Client: The target is a Bacteroidota 4'-phosphopantetheinyl transferase domain-containing protein: MVGNDIVDLEEAKFTSHWQRPRYLEKIFTETEQQLIKNCTNPFHVVWRLWSMKESAYKLYVQINPSQFYNPKSFECEFEFENGNVKYKNFECKIKTSITSKYILSEARLLDVRMTSEVIEFKDKTYKNQSAVLRNALLITLSELYQLSKEDLKFQKSEFNIPIVLCNSVNMHVSLTHHGHFGAYAI

The starting 90-residue minibinder is: MEELKNLLERLRDAESPMEALDVLDRLKDAAKKEDKEFQEEVEKKLKEIAGFSEAILESKSEEEFNEKGRKNKKKIKKLIEKIRELIKKQ

Here is the predicted structure of the unmutated complex.
């Protein structure tokens, strides 16, 4: 069980929606808003917190299937590349990778191993990016569990949660793409 | 127009209300590049979808969300298809 979220920093720069006061108030706690206001790079902190909340939510709904999401209730803390997100009795670990081109947050439960890969795309065609990510994911699953790729079927549950079906067994996966970057996690 | 098609597919596949609202803002910006009549028709539908997504973010309980969400999910699907048809007519 795993969650992820990738942010293309160049794409995020052009959207500028992150600066809206009412948007920040709906999504971030008072503590998180102060962190954004008081840091040297608010742009990076906003999108890091965003990616932490999104990745944690994706993990949460694999455990608790629902479309309900109050991002303000998903409380984030971080130090360097390590983070933590809490919501009621739910808690997860976040690893955040920040490069010059993207921010990637990866959510996992304590002591759970994760396999992931970042892919850079040449074009921004959504269908093509999704197909490349799904294919790369299925290849990795095939190798990791010594399964035939033809026996693996990508699908989404009734809550729009991605799963891979093999012989009536459902495996939770996470996929994300934004701008020129995508990632999968198992 | 290619950007609009890409964003509509991203909206359909959005996994959270937060992601959906971000995509809706991008859809509004992309529609501004087209005819005024097209922009106005698309913007009306995007406003309705945004209203449903914001209501989800303001819900205080899963019960409140589920009551509103089931009805709104079908409405959102219909609105996305109407925008898709408007794009085809261009």
């Amino acid at each position: 069980m795993v969650g992820n979220d990738i942010v293309d920093l160049e794409e995020a720069k052009f959207t500028s929606h992150w600066q809206r006061p009412r948007y920040l108030e709906k999504i971030f706690t008072e503590t998180e808003q102060q962190l954004i206001k008081n840091c040297t790079n608010p742009f990076h902190v906003v999108w890091r917190l965003w990616s932490m909340k999104e990745s944690a939510y994706k993990l949460y709904v694999q455990i608790n299937p629902s479309q309900f999401y109050n991002p303000k209730s998903f409380e984030c803390e971080f130090e360097f590349e390590n983070g933590n997100v809490k919501y009621k009795n739910f808690e997860c670990k976040i690893k955040t990778s920040i490069t010059s081109k993207y921010i990637l947050s990866e959510a996992r439960l304590l002591d759970v191993r994760m396999t992931s890969e970042v892919i850079e795309f040449k074009d921004k065609t959504y269908k093509n990016q999704s197909a490349v990510l799904r294919n790369a994911l299925l290849i990795t699953l095939s190798e990791l569990y010594q399964l035939s790729k033809e026996d693996l079927k990508f699908q989404k549950s009734e809550f729009n949660i991605p799963i891979v079906l093999c012989n009536s067994v459902n495996m939770h996966v996470s996929l994300t793409h934004h701008g020129h970057f995508g990632a999968y996690a198992i | 127009m290619e950007e609009l098609k890409n964003l509509l597919e991203r909206l359909r596949d959005a996994e959270s209300p937060m992601e959906a609202l971000d995509v809706l803002d991008r859809l509004k910006d992309a529609a501004k590049k087209e005819d005024k009549e097209f922009q106005e028709e698309v913007e009306k539908k995007l406003k309705e979808i945004a209203g449903f997504s914001e209501a989800i973010l303001e819900s205080k309980s899963e019960e409140e969300f589920n009551e509103k969400g089931r009805k709104n999910k079908k409405k959102i699907k219909k609105l996305i298809e109407k925008i898709r048809e408007l794009i085809k007519k261009q």

Where does it sit?

Consultant: Across target helices bearing Trp50, Glu54 and Tyr126, and neighbouring loops and strands. All structures and outcomes here are computed, not measured, so real binding may differ.

Client: True or false: with binder substitutions Arg10 to Glu, Glu19 to Asp and Asp22 to Asn, binding weakens.

Consultant: True, predicted binding falls sharply. Arg10 originally touches target Tyr126 and hydrogen-bonds to target His177's backbone. Charge reversal may hurt, but the variant cannot be placed reliably.

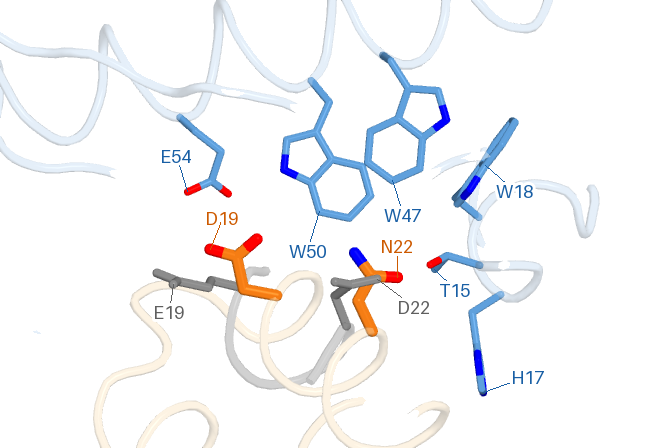
Asp22 to Asn and Glu19 to Asp near target Trp50 and Glu54, with old side chains gray, new orange and target residues blue. These views use one predicted model apiece and draw its polar contacts as dashes; the text counts only contacts that most of the models share.

Client: Is Asn6 to Arg with Leu57 to Phe worth pursuing?

Consultant: No, predicted binding is worse. Asn6 hydrogen-bonds to the backbone of target Lys124 and Tyr126, while Leu57 meets target Pro71. Larger replacements may fit poorly, though their placement is uncertain.

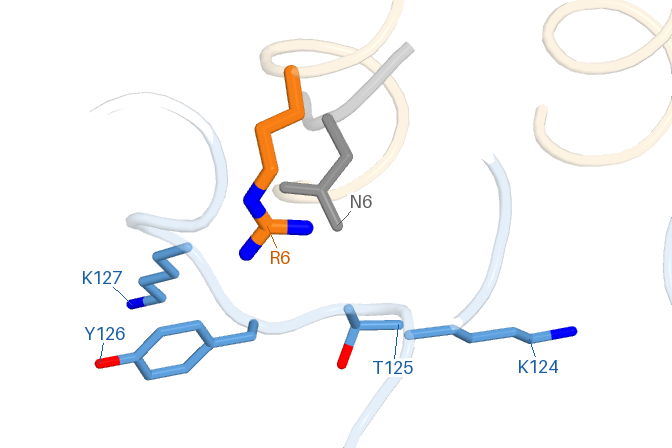
Asn6 to Arg near target Lys124 and Tyr126.

Client: Do Asn6 to His, Arg10 to Ile and Lys73 to His weaken or strengthen the grip?

Consultant: They greatly weaken the predicted grip. No dependable arrangement emerges, but isoleucine cannot supply Arg10's side-chain hydrogen bond. Lys73 barely reaches the target to begin with.

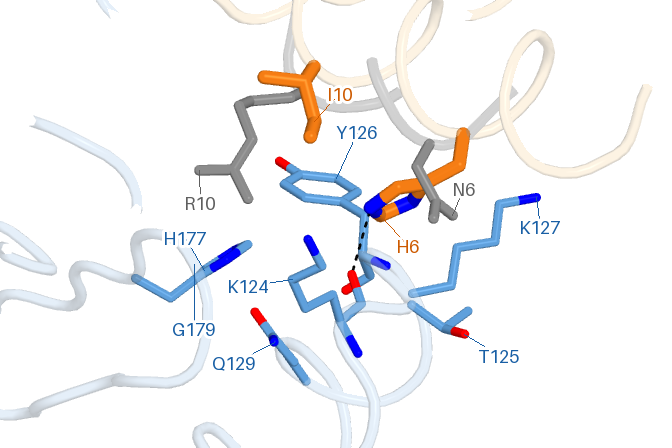
Asn6 to His and Arg10 to Ile near target Tyr126 and His177.

Client: Imagine Asp22 to Tyr with Lys73 to Gln. How would affinity compare?

Consultant: Predicted affinity is higher, so both carry forward. Asp22 rests against target Trp50; Tyr22 also reaches target Thr15, Trp18 and Trp47 and hydrogen-bonds to His178. A ring plausibly suits this aromatic pocket better than a charge. Gln73 makes no lasting contact.

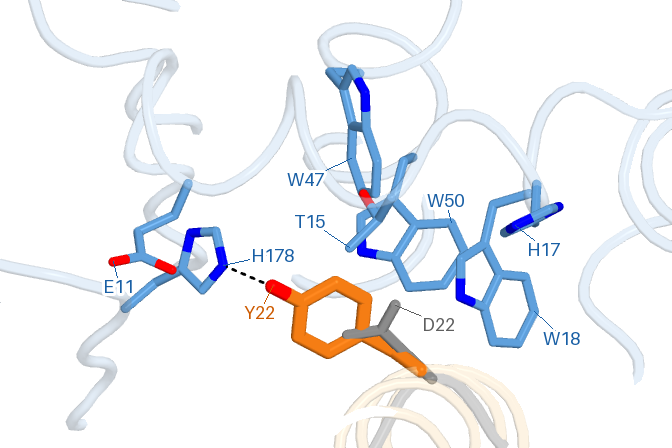
Asp22 to Tyr near target Trp47, Trp50 and His178.

Client: Weaker or stronger: Tyr22 to Ile, Phe65 to Arg and Arg70 to Tyr?

Consultant: Weaker, as modelled. Ile22 retains only target Thr15 and Trp50, suggesting an underfilled pocket. Arg65 keeps Phe65's partners, and position 70 stays peripheral.

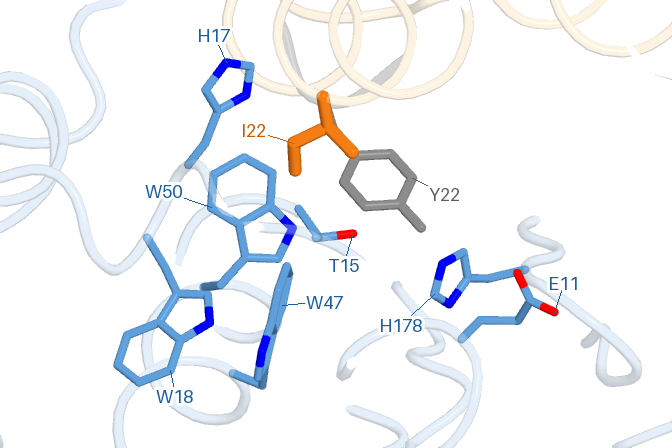
Tyr22 to Ile near target Thr15 and Trp50.

Client: True or false: with Asn6 to Tyr, Ser16 to Tyr and Met18 to Val, it binds less well than the best design so far.

Consultant: True, by a large predicted margin. Tyr16 keeps serine's hydrogen bond to target Glu54 but loses target Tyr57. Val18 loses target Glu54, and Tyr6 reaches target Gly179's backbone. The added rings may disturb the fit.

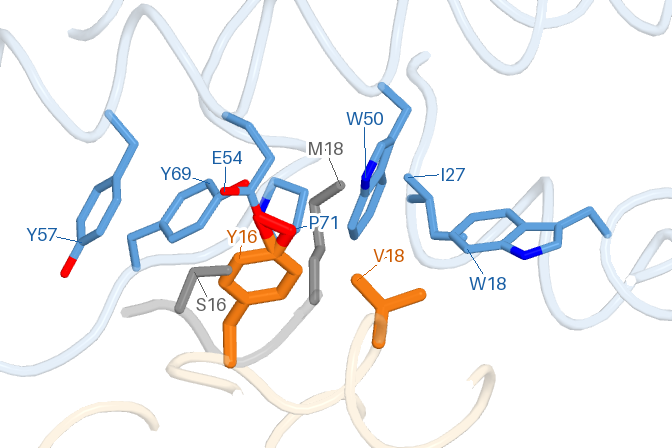
Met18 to Val and Ser16 to Tyr near target Glu54 and Tyr57.

Client: Is Leu57 to Met worth pursuing?

Consultant: Yes, predicted binding improves, and it stays. Both side chains touch target Pro71, where flexible methionine may settle better. Elsewhere, binder Glu15 gains a salt bridge to target Lys156.

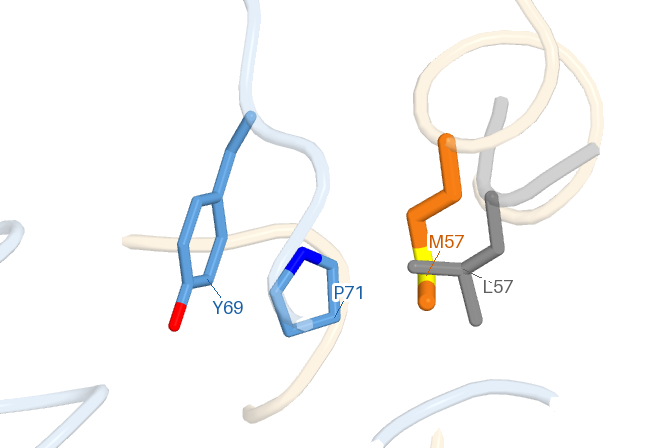
Leu57 to Met near target Tyr69 and Pro71.

Client: Do Ile56 to Gln and Phe65 to Trp loosen or tighten the grip?

Consultant: They loosen the modelled grip. Gln56 turns a glancing contact with target Gln67 into a hydrogen bond. Trp65 keeps phenylalanine's packing and bonds to that glutamine's backbone. These contacts don't explain the loss.

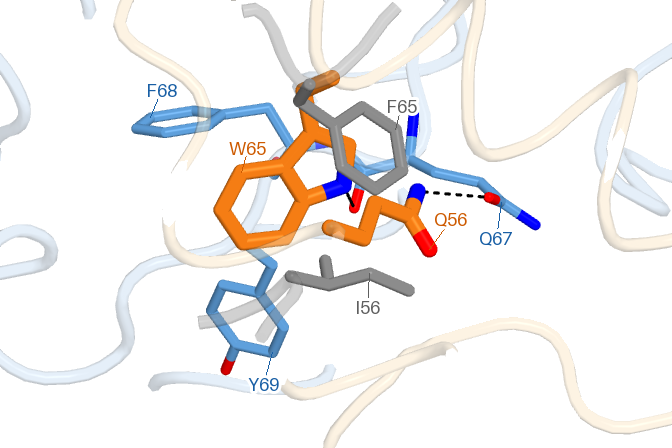
Phe65 to Trp and Ile56 to Gln near target Gln67 and Phe68.

Client: Imagine only Arg10 to Phe. What happens to affinity?

Consultant: Predicted affinity drops. Phe10 lies against target Gln129, Ser130 and His177, giving up target Tyr126 and the backbone hydrogen bond, and the binder shifts. A long, positive side chain seems better suited here.

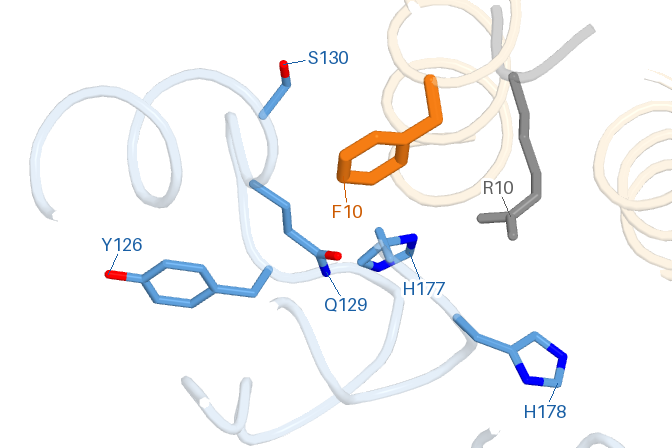
Arg10 to Phe near target Gln129, Ser130 and His177.

Client: Weaker or stronger: Asn6 to Ile with Glu9 to Phe?

Consultant: Much weaker, in the prediction. Ile6 loses the hydrogen bond to target Tyr126's backbone. Phe9 loses contact with that tyrosine and the salt bridge to target Lys127. Loosening this patch probably matters.

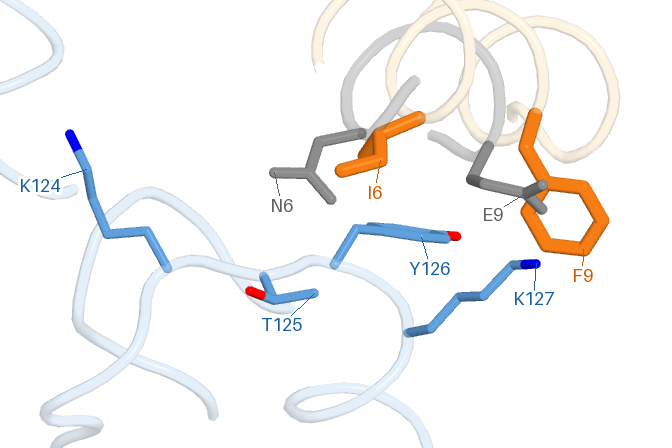
Asn6 to Ile and Glu9 to Phe near target Tyr126 and Lys127.

Client: True or false: Glu9 to Asp with Phe65 to Gly weakens binding.

Consultant: False; predicted binding improves, and both are kept. Asp9 still touches target Tyr126 and Lys127, without the salt bridge. Gly65 surrenders most of the ring's packing, perhaps making room for new hydrogen bonds from binder Glu62 and Asn66 to target Tyr87 and Ser66, respectively.

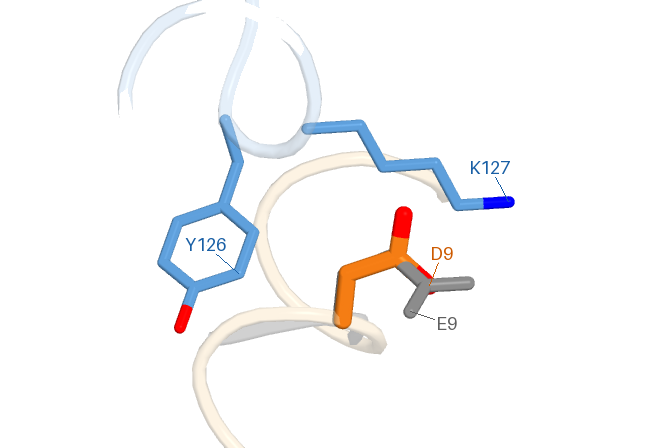
Glu9 to Asp near target Tyr126 and Lys127.

Client: Is Asp9 to Pro with Arg10 to Lys worth pursuing?

Consultant: Not for binding, which is predicted to be about the same, so neither is kept. Pro9 loses target Lys127 and Lys10 loses the bond to target His177. Both still touch target Tyr126, which may suffice.

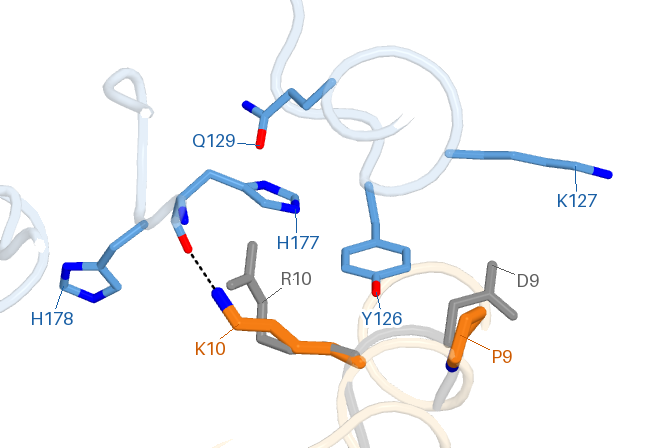
Arg10 to Lys and Asp9 to Pro near target Tyr126 and His177.

Client: Do Asn6 to Tyr and Ser59 to Trp weaken or strengthen the grip?

Consultant: They weaken the computed grip considerably. Tyr6 trades target Tyr126 for Lys124 and Gly179's backbone, and binder Arg10 also loses that tyrosine. Trp59, like serine, touches target Phe68. Bulk at position 6 is again a suspect, though never isolated.

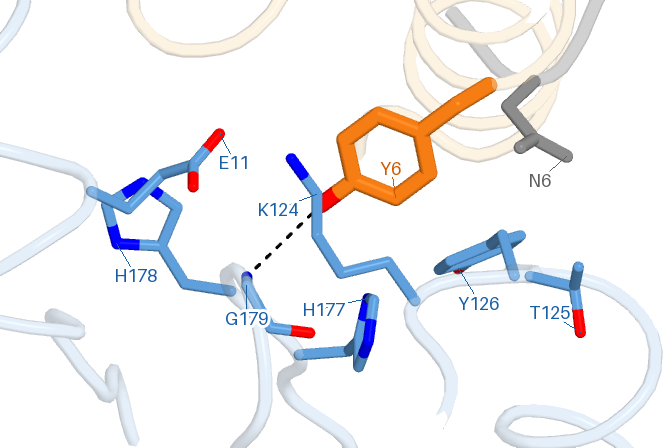
Asn6 to Tyr near target Lys124, Tyr126 and Gly179.

Client: Imagine Glu15 to Gln, Gly69 to Tyr and Gln73 to Lys. How does affinity compare?

Consultant: Expected affinity rises, and all three carry forward. Gln15 exchanges a salt bridge with target Lys58 for a hydrogen bond to target Leu175's backbone. Binder Tyr69 lies against target Gln67 and Phe159, where glycine offers little. The restored Lys73 bonds to target Glu158's backbone. This round cannot separate their contributions.

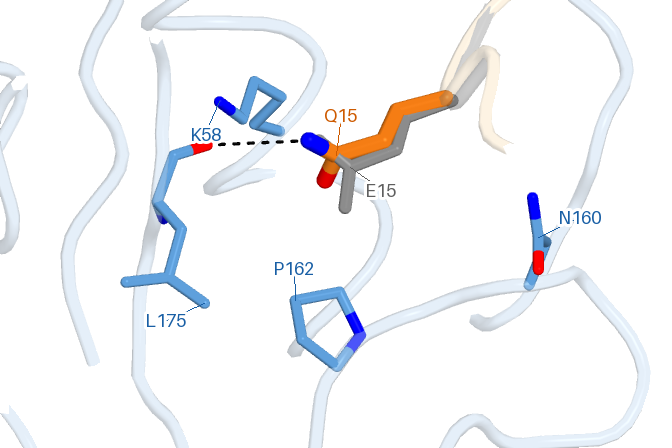
Glu15 to Gln near target Lys58 and Leu175.

Client: Weaker or stronger: Asn6 to Val with Met18 to Leu?

Consultant: Neither, as predicted, so the best design so far stands. Val6 loses target Tyr126, while Leu18 keeps most of methionine's partners, swapping target Glu54 for Trp18. The effects may offset each other.

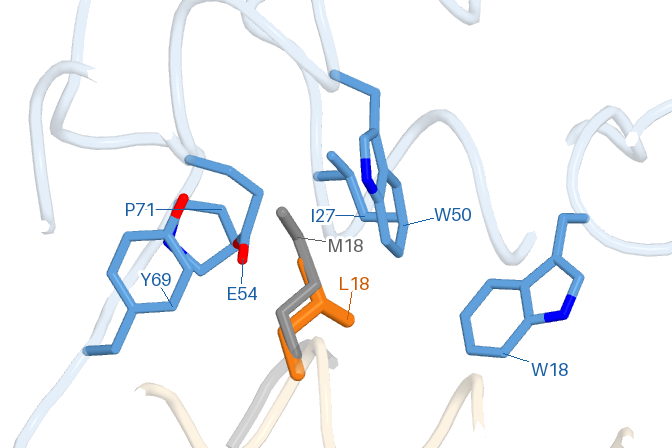
Met18 to Leu near target Trp18, Ile27 and Trp50.

Client: Which design is best overall?

Consultant: The one from round fourteen, with a confidently modelled interface and far better predicted binding than the start: MEELKNLLDRLRDAQSPMEALYVLDRLKDAAKKEDKEFQEEVEKKLKEIAGFSEAIMESKSEEEGNEKYRKNKKKIKKLIEKIRELIKKQ

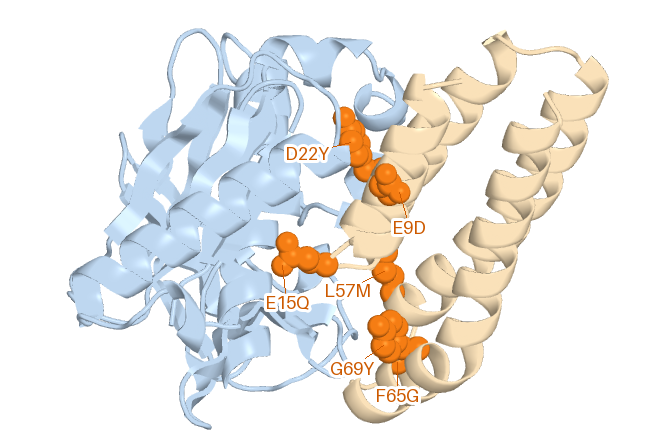
The final complex, target pale blue and binder pale orange, with side chains differing from the start as orange spheres.

Client: What does this target want from a binder?

Consultant: The predictions favor aromatic Tyr22 among the target's tryptophans, methionine or leucine at 18, and Met57 against target Pro71. Around target Tyr126, they favor compact Asn6, Asp9 and a long, positive residue at 10. Binder Ser16, Gln15 and Lys73 supply hydrogen bonds, while tiny Gly65 and aromatic Tyr69 appear to suit the target's loops. Only Met57's benefit is isolated.

They disfavor phenylalanine at 10 and, judging from combined substitutions, bulky residues at 6 or 16 and isoleucine at 22.